Student: The target is methionine aminopeptidase from Saccharolobus solfataricus: MTEDELNKLLLAGKIAAKARDEVSLDVKASAKVLDICEEVESIIIENKAFPSFPCNISINSEAAHYSPTINDEKRIPEGAVVKLDLGAHIDGFISDTAITISLDSRYQRLLDASKTALEAAITNFKAGLSIGEIGRVIEKVIRAQGYKPIRNLGGHLIRRYELHAGVFIPNVYERGLGVIQSDSVYAIEPFATDGGGEVVEGKSITIYSLKNPNIKGLSSRENELIDFIYTRFNYLPFSERWLKEFSTNVDELRNNIKNLVKKGALRGYPILIEIKKGVVSQFEHTVIVKGDSIIVSTKSL

The starting nanobody is: QVQLVESGGGVVQPGRSLRLSCAASGFTFSYYDMGWYRQAPGKQRELVASISSSGGSTNYADSVKGRFTISRDNSKNTMYLQMNSLKPEDTAVYYCAAGRYYEWGLQYDYWGQGTQVTVSS

Here is the predicted structure of the unmutated complex.
């Protein structure tokens, strides 16, 4: 990792933290989810970065993977527990962070469980440590508060233009996951719930990424869309909201996306929902491991 | 050592049934979502069915809905695929896979060696 790469990672982290901390203040009952996520994405762009993925806003039992659609009218309910998950990149050097806001004081202990688990995981995070031990730390903190960690969802290794680079950071103890590497970037994201501790896929798909740009048998229009996606987003996730410049006909755009997913050119990310409809809390930081040092790039300032 | 070992494949006539098993070892089975994939000669590997880590949620490819049933027994570290009303189009090597959700999607980290299913008269 060069100093230039490190500086881009640190700047992307500061921008993501700024967006997270400023926009979280606007998470209120009756606020439109579209307005919240567009503000996050606007702050990132105004600060000379790009969103590394569409702003996620997940409510109550929704754990992840909802981003507002074009003209989305969804509003935050009274007493909601809201996960705001966002990221920025500079030249493909990525930050990824999340915060939970509860509009119901009864859930404060649930929020504290995932937040304290994140703090404990970071305190223990070092090169050479077994990755499964991070899962033990997270699990212990969450269970001590009377909640369950989500066992089939977790954090990940990050690489340039690779939001998810193949290494899993668990929320529960597990052997055989290898060790934390120096000169590496990880997202650590404890999920706590009062439900069953497992996510399943819902029906809604609002986030996509390029999977295979070389699929044969595509129309000229479909190939133009693939080229547009690759030029703008590379292999990073995107929202239909970012494709308005390509097509103003929303129904046509949605049909093209649906067909490209069916044909294997794009991947869709279904919403993830807690299996017992329990309420979910998430906190997330991006951590840079450099030599014997740990840097939390998404730390508040 | 992680191992996924499929069994129960064979040659059967159209309209008959088979039951596949996948025995798992070397990892905490109840933490993983499981899937059956198949690959016919000259075709891409495709998802047939998947089941959540608790067994509380299942998903099926359209081509097998109503004919195939996925299940799991976490006490025996075993996943099953009941395949009814088999068609020649179901002929493939069937693979067991285990995975979890990274933030950005289900990833199948472990795969079995496969078992052949052949449906022919």
């Amino acid at each position: 990792m060069t100093e230039d790469e490190l500086n881009k990672l640190l700047l992307a982290g500061k921008i993501a933290a700024k967006a997270r901390d400023e926009v979280s203040l606007d998470v209120k009952a009756s606020a439109k989810v579209l307005d919240i996520c567009e503000e996050v994405e606007s702050i990132i762009i105004e600060n000379k970065a790009f969103p590394s993925f569409p702003c996620n806003i997940s409510i109550n039992s929704e754990a992840a993977h909802y981003s507002p659609t074009i003209n989305d009218e969804k509003r935050i309910p009274e007493g909601a527990v809201v996960k705001l998950d966002l990221g920025a990149h500079i030249d493909g050097f990525i930050s990824d962070t999340a915060i939970t806001i509860s509009l119901d004081s009864r859930y404060q202990r649930l929020l504290d469980a995932s937040k304290t688990a994140l703090e404990a995981a970071i305190t223990n995070f070092k090169a050479g440590l077994s990755i499964g031990e991070i899962g033990r730390v997270i699990e212990k903190v969450i269970r001590a508060q009377g909640y369950k960690p989500i066992r089939n969802l977790g954090g990940h290794l990050i690489r340039r233009y690779e939001l998810h680079a193949g290494v899993f950071i668990p929320n529960v103890y597990e052997r055989g996951l290898g060790v934390i590497q120096s000169d590496s970037v990880y997202a650590i994201e404890p999920f706590a719930t009062d439900g069953g501790g497992e996510v399943v896929e819902g029906k809604s798909i609002t986030i996509y990424s390029l999977k295979n740009p070389n699929i044969k048998g595509l129309s000229s229009r479909e190939n133009e869309l693939i080229d547009f996606i690759y030029t703008r987003f590379n292999y990073l996730p995107f929202s239909e909201r970012w494709l308005k410049e390509f097509s103003t006909n929303v129904d046509e755009l949605r049909n093209n996306i649906k067909n490209l997913v069916k044909k294997g050119a794009l991947r869709g990310y279904p919403i993830l929902i807690e299996i017992k409809k329990g309420v979910v809390s998430q906190f997330e930081h991006t951590v840079i491991v450099k030599g014997d040092s740990i840097i939390v790039s998404t730390k508040s300032l | 050592q992680v191992q996924l070992v499929e069994s129960g494949g064979g040659v059967v006539q159209p309209g008959r049934s088979l039951r596949l098993s996948c025995a798992a070892s070397g990892f905490t089975f109840s933490y993983y979502d499981m899937g059956w994939y198949r690959q016919a000669p000259g075709k891409q590997r495709e998802l047939v069915a998947s089941i959540s880590s608790s067994g509380g949620s299942t998903n099926y490819a359209d081509s097998v809905k109503g004919r195939f049933t996925i299940s799991r027994d976490n006490s025996k570290n075993t996943m099953y695929l009941q395949m009814n009303s088999l068609k020649p189009e179901d002929t493939a090597v069937y693979y067991c896979a285990a995975g979890r959700y990274y933030e950005w999607g289900l990833q199948y980290d472990y795969w079995g060696q496969g078992t052949q299913v052949t449906v022919s008269s």

Every verdict on binding here is calculated from predicted structures, so neither structures nor outcomes are measured.

Numbering each chain sequentially, what happens on mutating binder serine 54 to threonine and glutamine 107 to serine?

Tutor: Ser54 in CDR2 hydrogen-bonds to target Glu198, and Gln107 in CDR3 rests against target His164. This mutant is predicted to be probably deleterious, so the starting design remains our template. Thr54 keeps its bonds, while Ser107 only grazes the histidine, a possible cost.

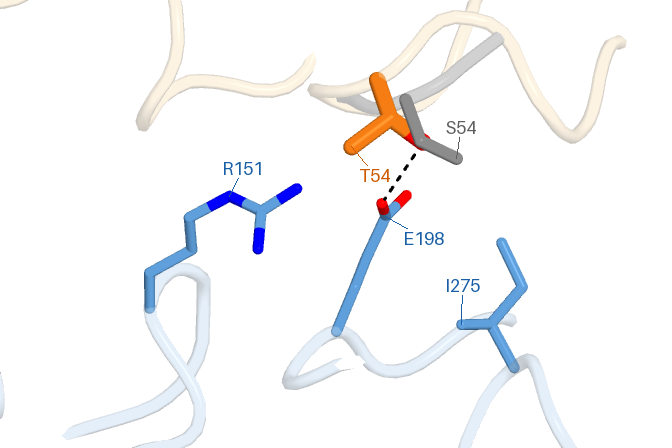
Serine 54 to threonine near target Arg151, Glu198 and Ile275, with the old side chain gray, the new orange and target residues blue. Dashes in these pictures mark polar contacts in a single prediction; a bond that most other predictions lack is treated as absent in the text.

Student: And serine 50 to threonine with glutamine 107 to serine?

Tutor: Ser50 in CDR2 has no lasting target contact, while Gln107 meets target His164. The pair is predicted to be neutral and is dropped. Neither new residue steadily engages the target.

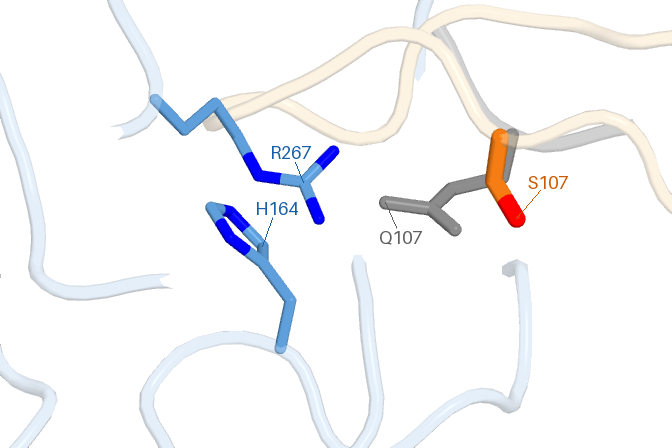
Glutamine 107 to serine near target His164 and Arg267.

Student: What about glutamine 107 to threonine alone?

Tutor: Replacing that same neighbor of target His164 is favored by the calculation, and this becomes the template. Thr107 also lies against the histidine, so contacts alone don't explain the gain.

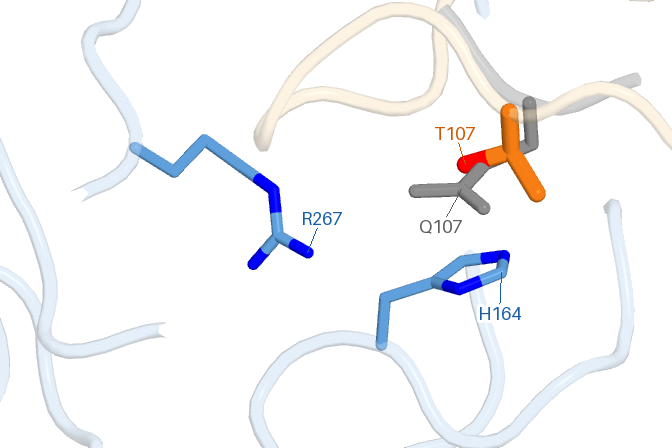
Glutamine 107 to threonine beside target His164 and Arg267.

Student: Leucine 106 to proline with threonine 107 to serine?

Tutor: Leu106 in CDR3 brushes target Glu201, and Thr107 leans on target His164. The prediction is neutral, leaving the template unchanged. Both new residues make only glancing contacts.

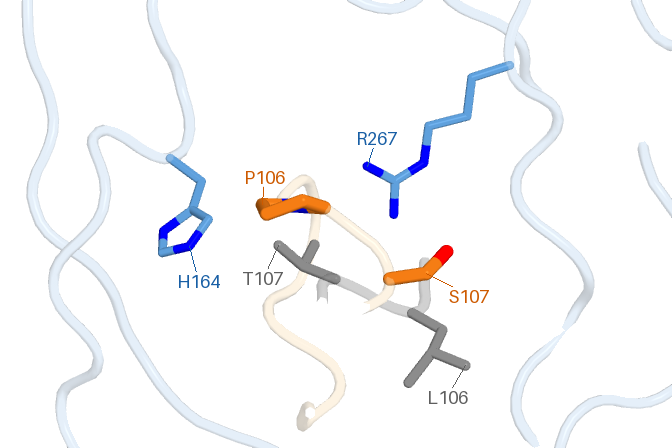
Leucine 106 to proline and threonine 107 to serine near target His164 and Arg267.

Student: How about glutamate 103 to lysine and threonine 107 to glutamate?

Tutor: Glu103 in CDR3 hydrogen-bonds to target His156 amid the target's Asp85, Asp96, Glu189 and Glu284, while Thr107 touches target His164. The mutant is predicted to be beneficial and becomes the template. Lys103 forms salt bridges with target Asp85, Asp96 and Glu284, and Glu107 with target Arg267. Relieving repulsion in the acidic pocket probably helps, though either mutation could contribute.

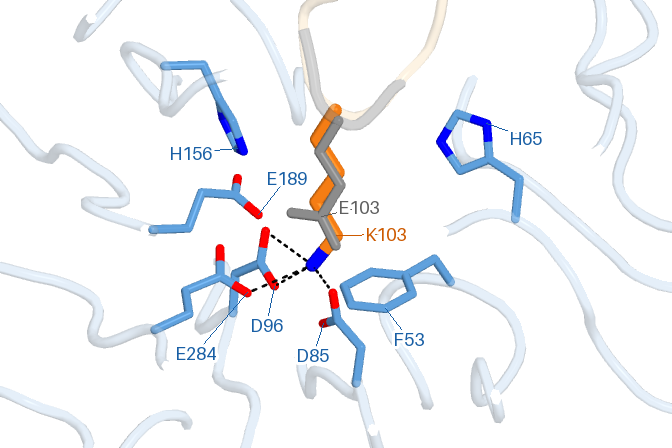
Glutamate 103 to lysine among target Asp85, Asp96, Glu189 and Glu284.

Student: Lysine 103 to aspartate with glutamate 107 to serine?

Tutor: Both old residues hold those salt bridges. The calculation disfavors this mutant, so the template stays. Asp103 puts negative charge back among the target's acids and Ser107 loses contact, either of which may hurt.

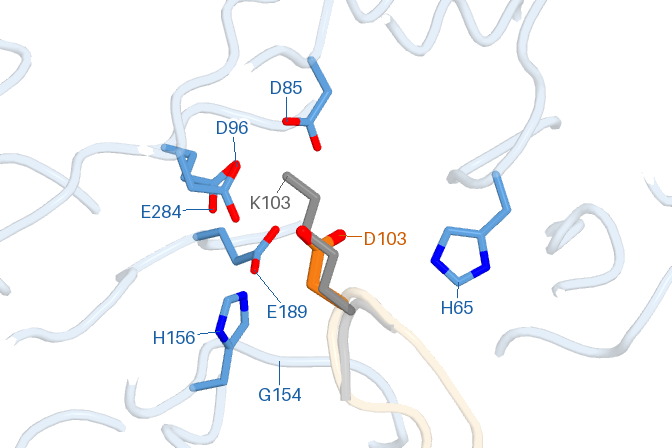
Lysine 103 to aspartate among target Asp85, Asp96, Glu189 and Glu284.

Student: What of tyrosine 31 to phenylalanine, lysine 103 to glutamate and glutamate 107 to serine?

Tutor: Tyr31 in CDR1 lies against target Arg151 and Val172, and the others form their salt bridges. The combination is predicted to be deleterious and is discarded. Phe31 keeps its partners, so the likelier causes are the lost bridges and Glu103 facing like charges.

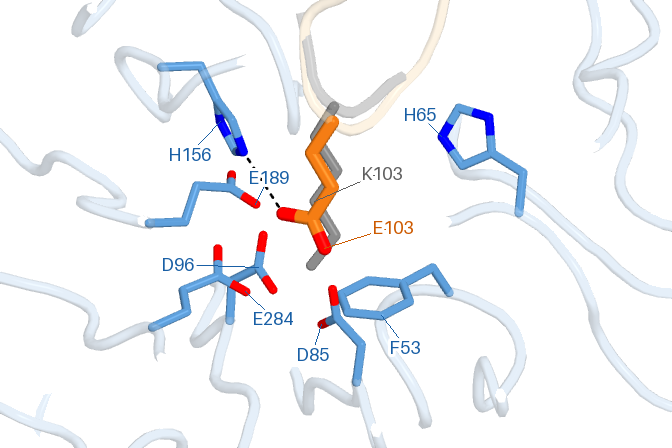
Lysine 103 to glutamate near target Asp85, Asp96, His156, Glu189 and Glu284.

Student: Serine 53 to glycine with glutamate 107 to aspartate?

Tutor: Ser53 in CDR2 hydrogen-bonds to target Arg151 and Glu198, and Glu107 contacts target His164 and Arg267. The calculation slightly favors this mutant, making it the template. Gly53 keeps only a backbone bond to target Glu198, while Asp107 hydrogen-bonds to the histidine without the salt bridge. These contacts don't account for the gain.

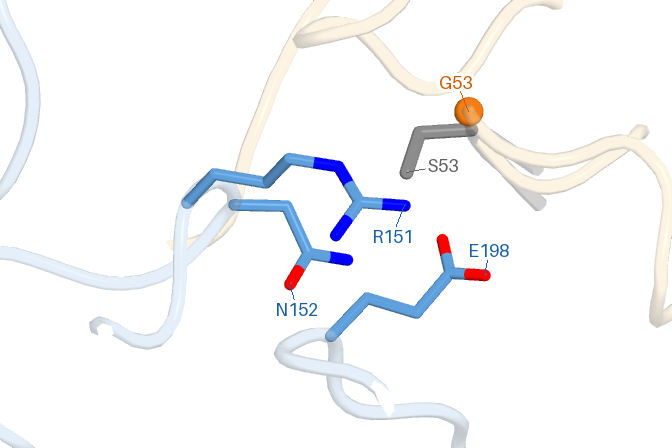
Serine 53 to glycine near target Arg151, Asn152 and Glu198.

Student: And tyrosine 101 to lysine?

Tutor: Tyr101 in CDR3 nestles against target Asn152, Leu153, Val199, Glu201 and Leu272. The mutation is predicted to be neutral and isn't kept. Lys101 forms a salt bridge with target Glu201, perhaps offsetting the lost ring packing.

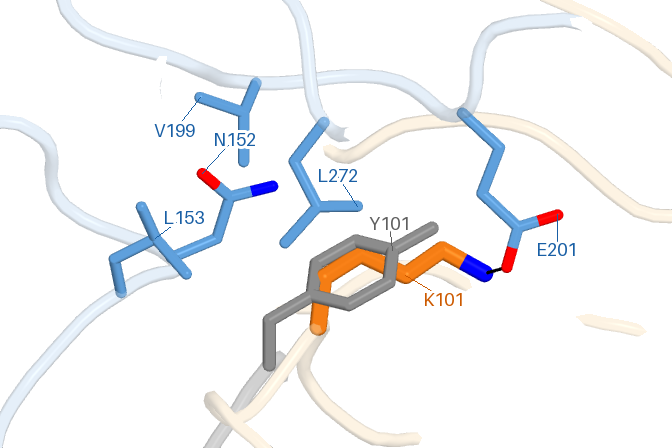
Tyrosine 101 to lysine beside target Asn152, Leu153, Val199, Glu201 and Leu272.

Student: What does aspartate 107 to tyrosine do?

Tutor: Asp107 hydrogen-bonds to target His164. The calculation has no preference, so aspartate stays. Tyr107 bonds to both target His164 and Arg267, without evident benefit.

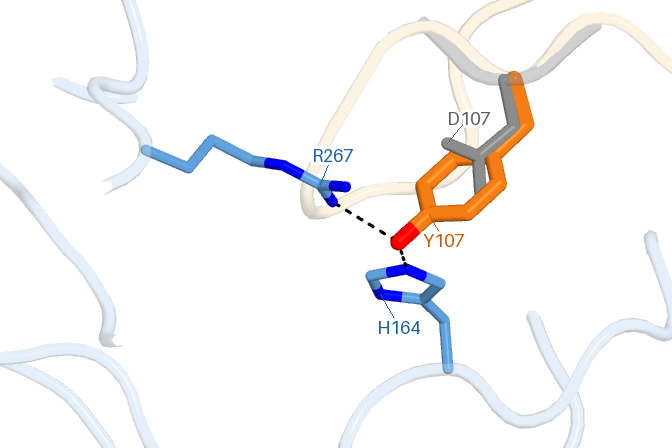
Aspartate 107 to tyrosine beside target His164 and Arg267.

Student: Lysine 103 to serine?

Tutor: Lys103 pairs with target Asp85, Asp96 and Glu284. The mutant is predicted to be neutral, and the template keeps lysine. The binder shifts, Ser103 hydrogen-bonds to target Glu201, and binder Trp104 loses some packing. Avoiding negative charge here may matter more than supplying positive charge, although the shift clouds the comparison.

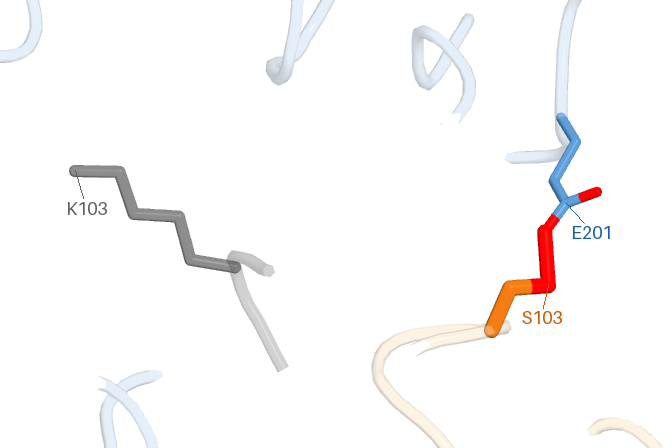
Lysine 103 to serine with target Glu201, the old binder overlaid on the new pose.

Student: How about aspartate 33 to asparagine and tryptophan 104 to phenylalanine?

Tutor: Asp33 in CDR1 hydrogen-bonds to target Asn152, near the target's like-charged Glu198. Trp104 in CDR3 sits among target Phe53, His65, Leu163, Ile207, Pro237 and Tyr269. The pair is predicted to be slightly beneficial and enters the template. Asn33 keeps the bond without the charge. Phe104 retains those neighbors, adds target Asn56 and makes backbone hydrogen bonds with target His65 and Tyr269. The smaller ring may settle better into this largely hydrophobic pocket, but this mutant cannot separate the two effects.

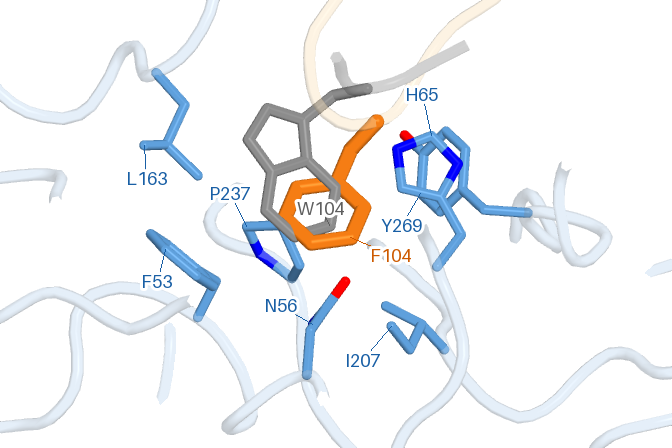
Tryptophan 104 to phenylalanine among target Phe53, Asn56, His65, Leu163, Ile207, Pro237 and Tyr269.

Student: Serine 50 to arginine?

Tutor: Ser50 still lacks a steady target partner. The predicted effect is neutral, so serine stays. Arg50 reaches target Glu201, forming a salt bridge that may only repay the cost of shedding water.

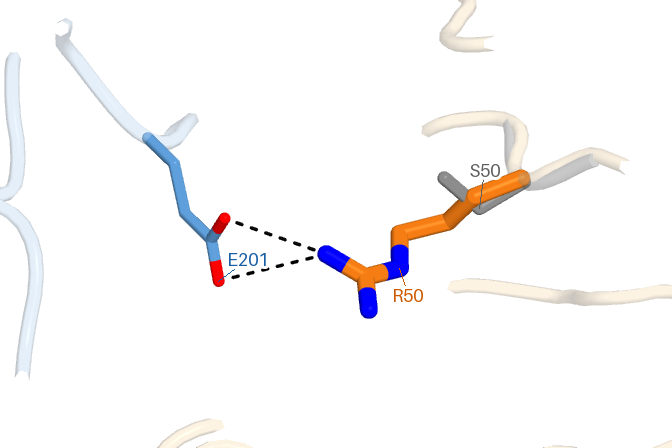
Serine 50 to arginine near target Glu201.

Student: What about serine 30 to aspartate, tyrosine 32 to lysine and aspartate 107 to serine?

Tutor: In CDR1, Ser30 skims target Arg151 and Tyr32 hydrogen-bonds to target Glu174. Asp107 bonds to target His164. This mutant is strongly disfavored by the calculation and is dropped. Asp30 makes a backbone bond with the arginine, Lys32 forms a salt bridge with the glutamate, and Ser107 disengages. The contacts don't explain so large a loss.

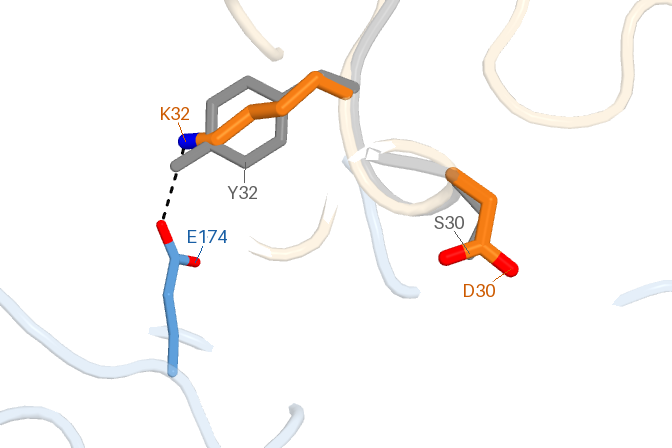
Tyrosine 32 to lysine and serine 30 to aspartate, with target Glu174.

Student: Glycine 105 to aspartate with aspartate 107 to tyrosine?

Tutor: Gly105 in CDR3 lightly contacts target His65 and Tyr269, and Asp107 bonds to target His164. The pair is predicted to be deleterious, so the template holds. Asp105 engages target His164 and Arg267, while Tyr107 has no stable partner. Since Tyr107 alone is neutral in an earlier template, the loop may need glycine's flexibility.

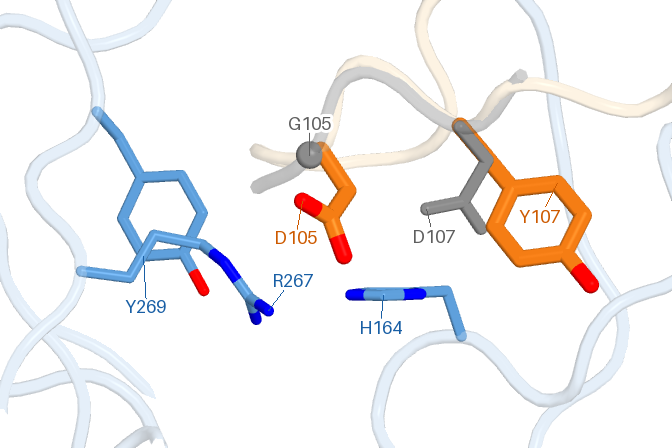
Glycine 105 to aspartate and aspartate 107 to tyrosine near target His164, Arg267 and Tyr269.

Student: Asparagine 33 to aspartate, tyrosine 102 to phenylalanine and aspartate 107 to tyrosine?

Tutor: Asn33 bonds to target Asn152 and Asp107 to target His164, while Tyr102 in CDR3 covers target His164, Val167 and Phe168. The calculation finds this neutral, and nothing carries forward. Asp33 keeps its bond, Tyr107 loses contact, and Phe102 packs similarly, suggesting the hydroxyl is dispensable.

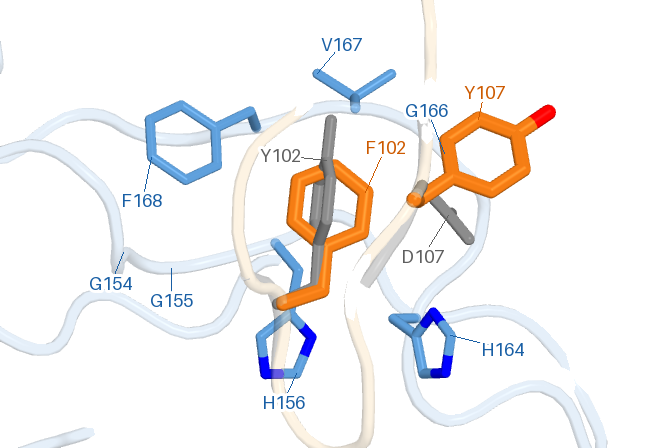
Tyrosine 102 to phenylalanine and aspartate 107 to tyrosine near target His164, Gly166, Val167 and Phe168.

Student: And asparagine 33 to aspartate alone?

Tutor: Asn33 has its bond to target Asn152. The reversal is predicted to be neutral, so asparagine stays. Asp33 keeps that bond despite nearby target Glu198, which suggests binder Phe104 supplies the earlier slight gain.

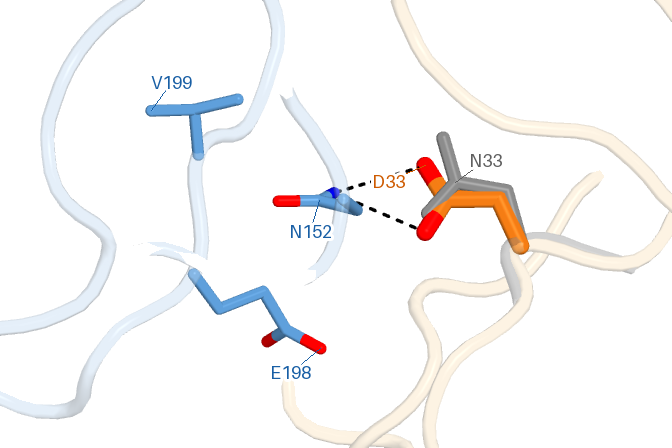
Asparagine 33 to aspartate near target Asn152, Glu198 and Val199.

Student: Which design is best overall?

Tutor: The template carrying Asn33, Gly53, Lys103, Phe104 and Asp107: QVQLVESGGGVVQPGRSLRLSCAASGFTFSYYNMGWYRQAPGKQRELVASISGSGGSTNYADSVKGRFTISRDNSKNTMYLQMNSLKPEDTAVYYCAAGRYYKFGLDYDYWGQGTQVTVSS

The calculation strongly favors it over the start, with moderate confidence in its modelled interface.

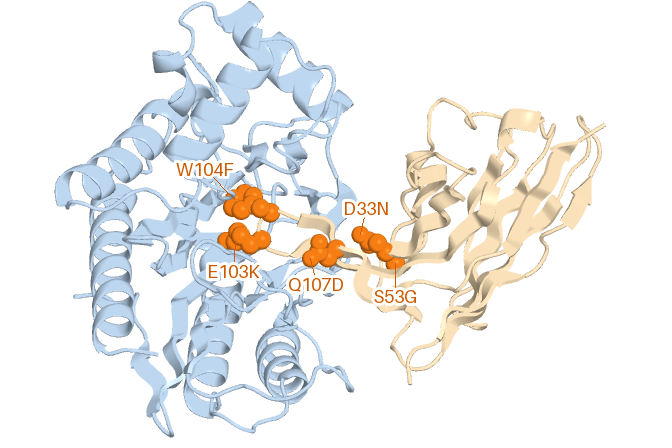
The final complex, with the target pale blue, the binder pale orange and side chains that differ from the start as orange spheres.

Student: What does this target want from a binder?

Tutor: The predictions favor an interface carried by CDR3. At binder position 103, lysine complements the acidic pocket and serine is tolerated. At 104, an aromatic ring fills the hydrophobic pocket, with phenylalanine apparently slightly ahead. Position 102 accepts tyrosine or phenylalanine, and 101 tyrosine or lysine. At 107, beside target His164, threonine is favored over glutamine, while aspartate and tyrosine fare alike. CDR1 and CDR2 add hydrogen bonds to target Asn152, Glu174 and Glu198.

The predictions argue against acidic residues at 103, aspartate at 105, and combining Asp30, Lys32 and Ser107, though each warning comes from mutants with several changes. An extra salt bridge alone does not assure better predicted binding.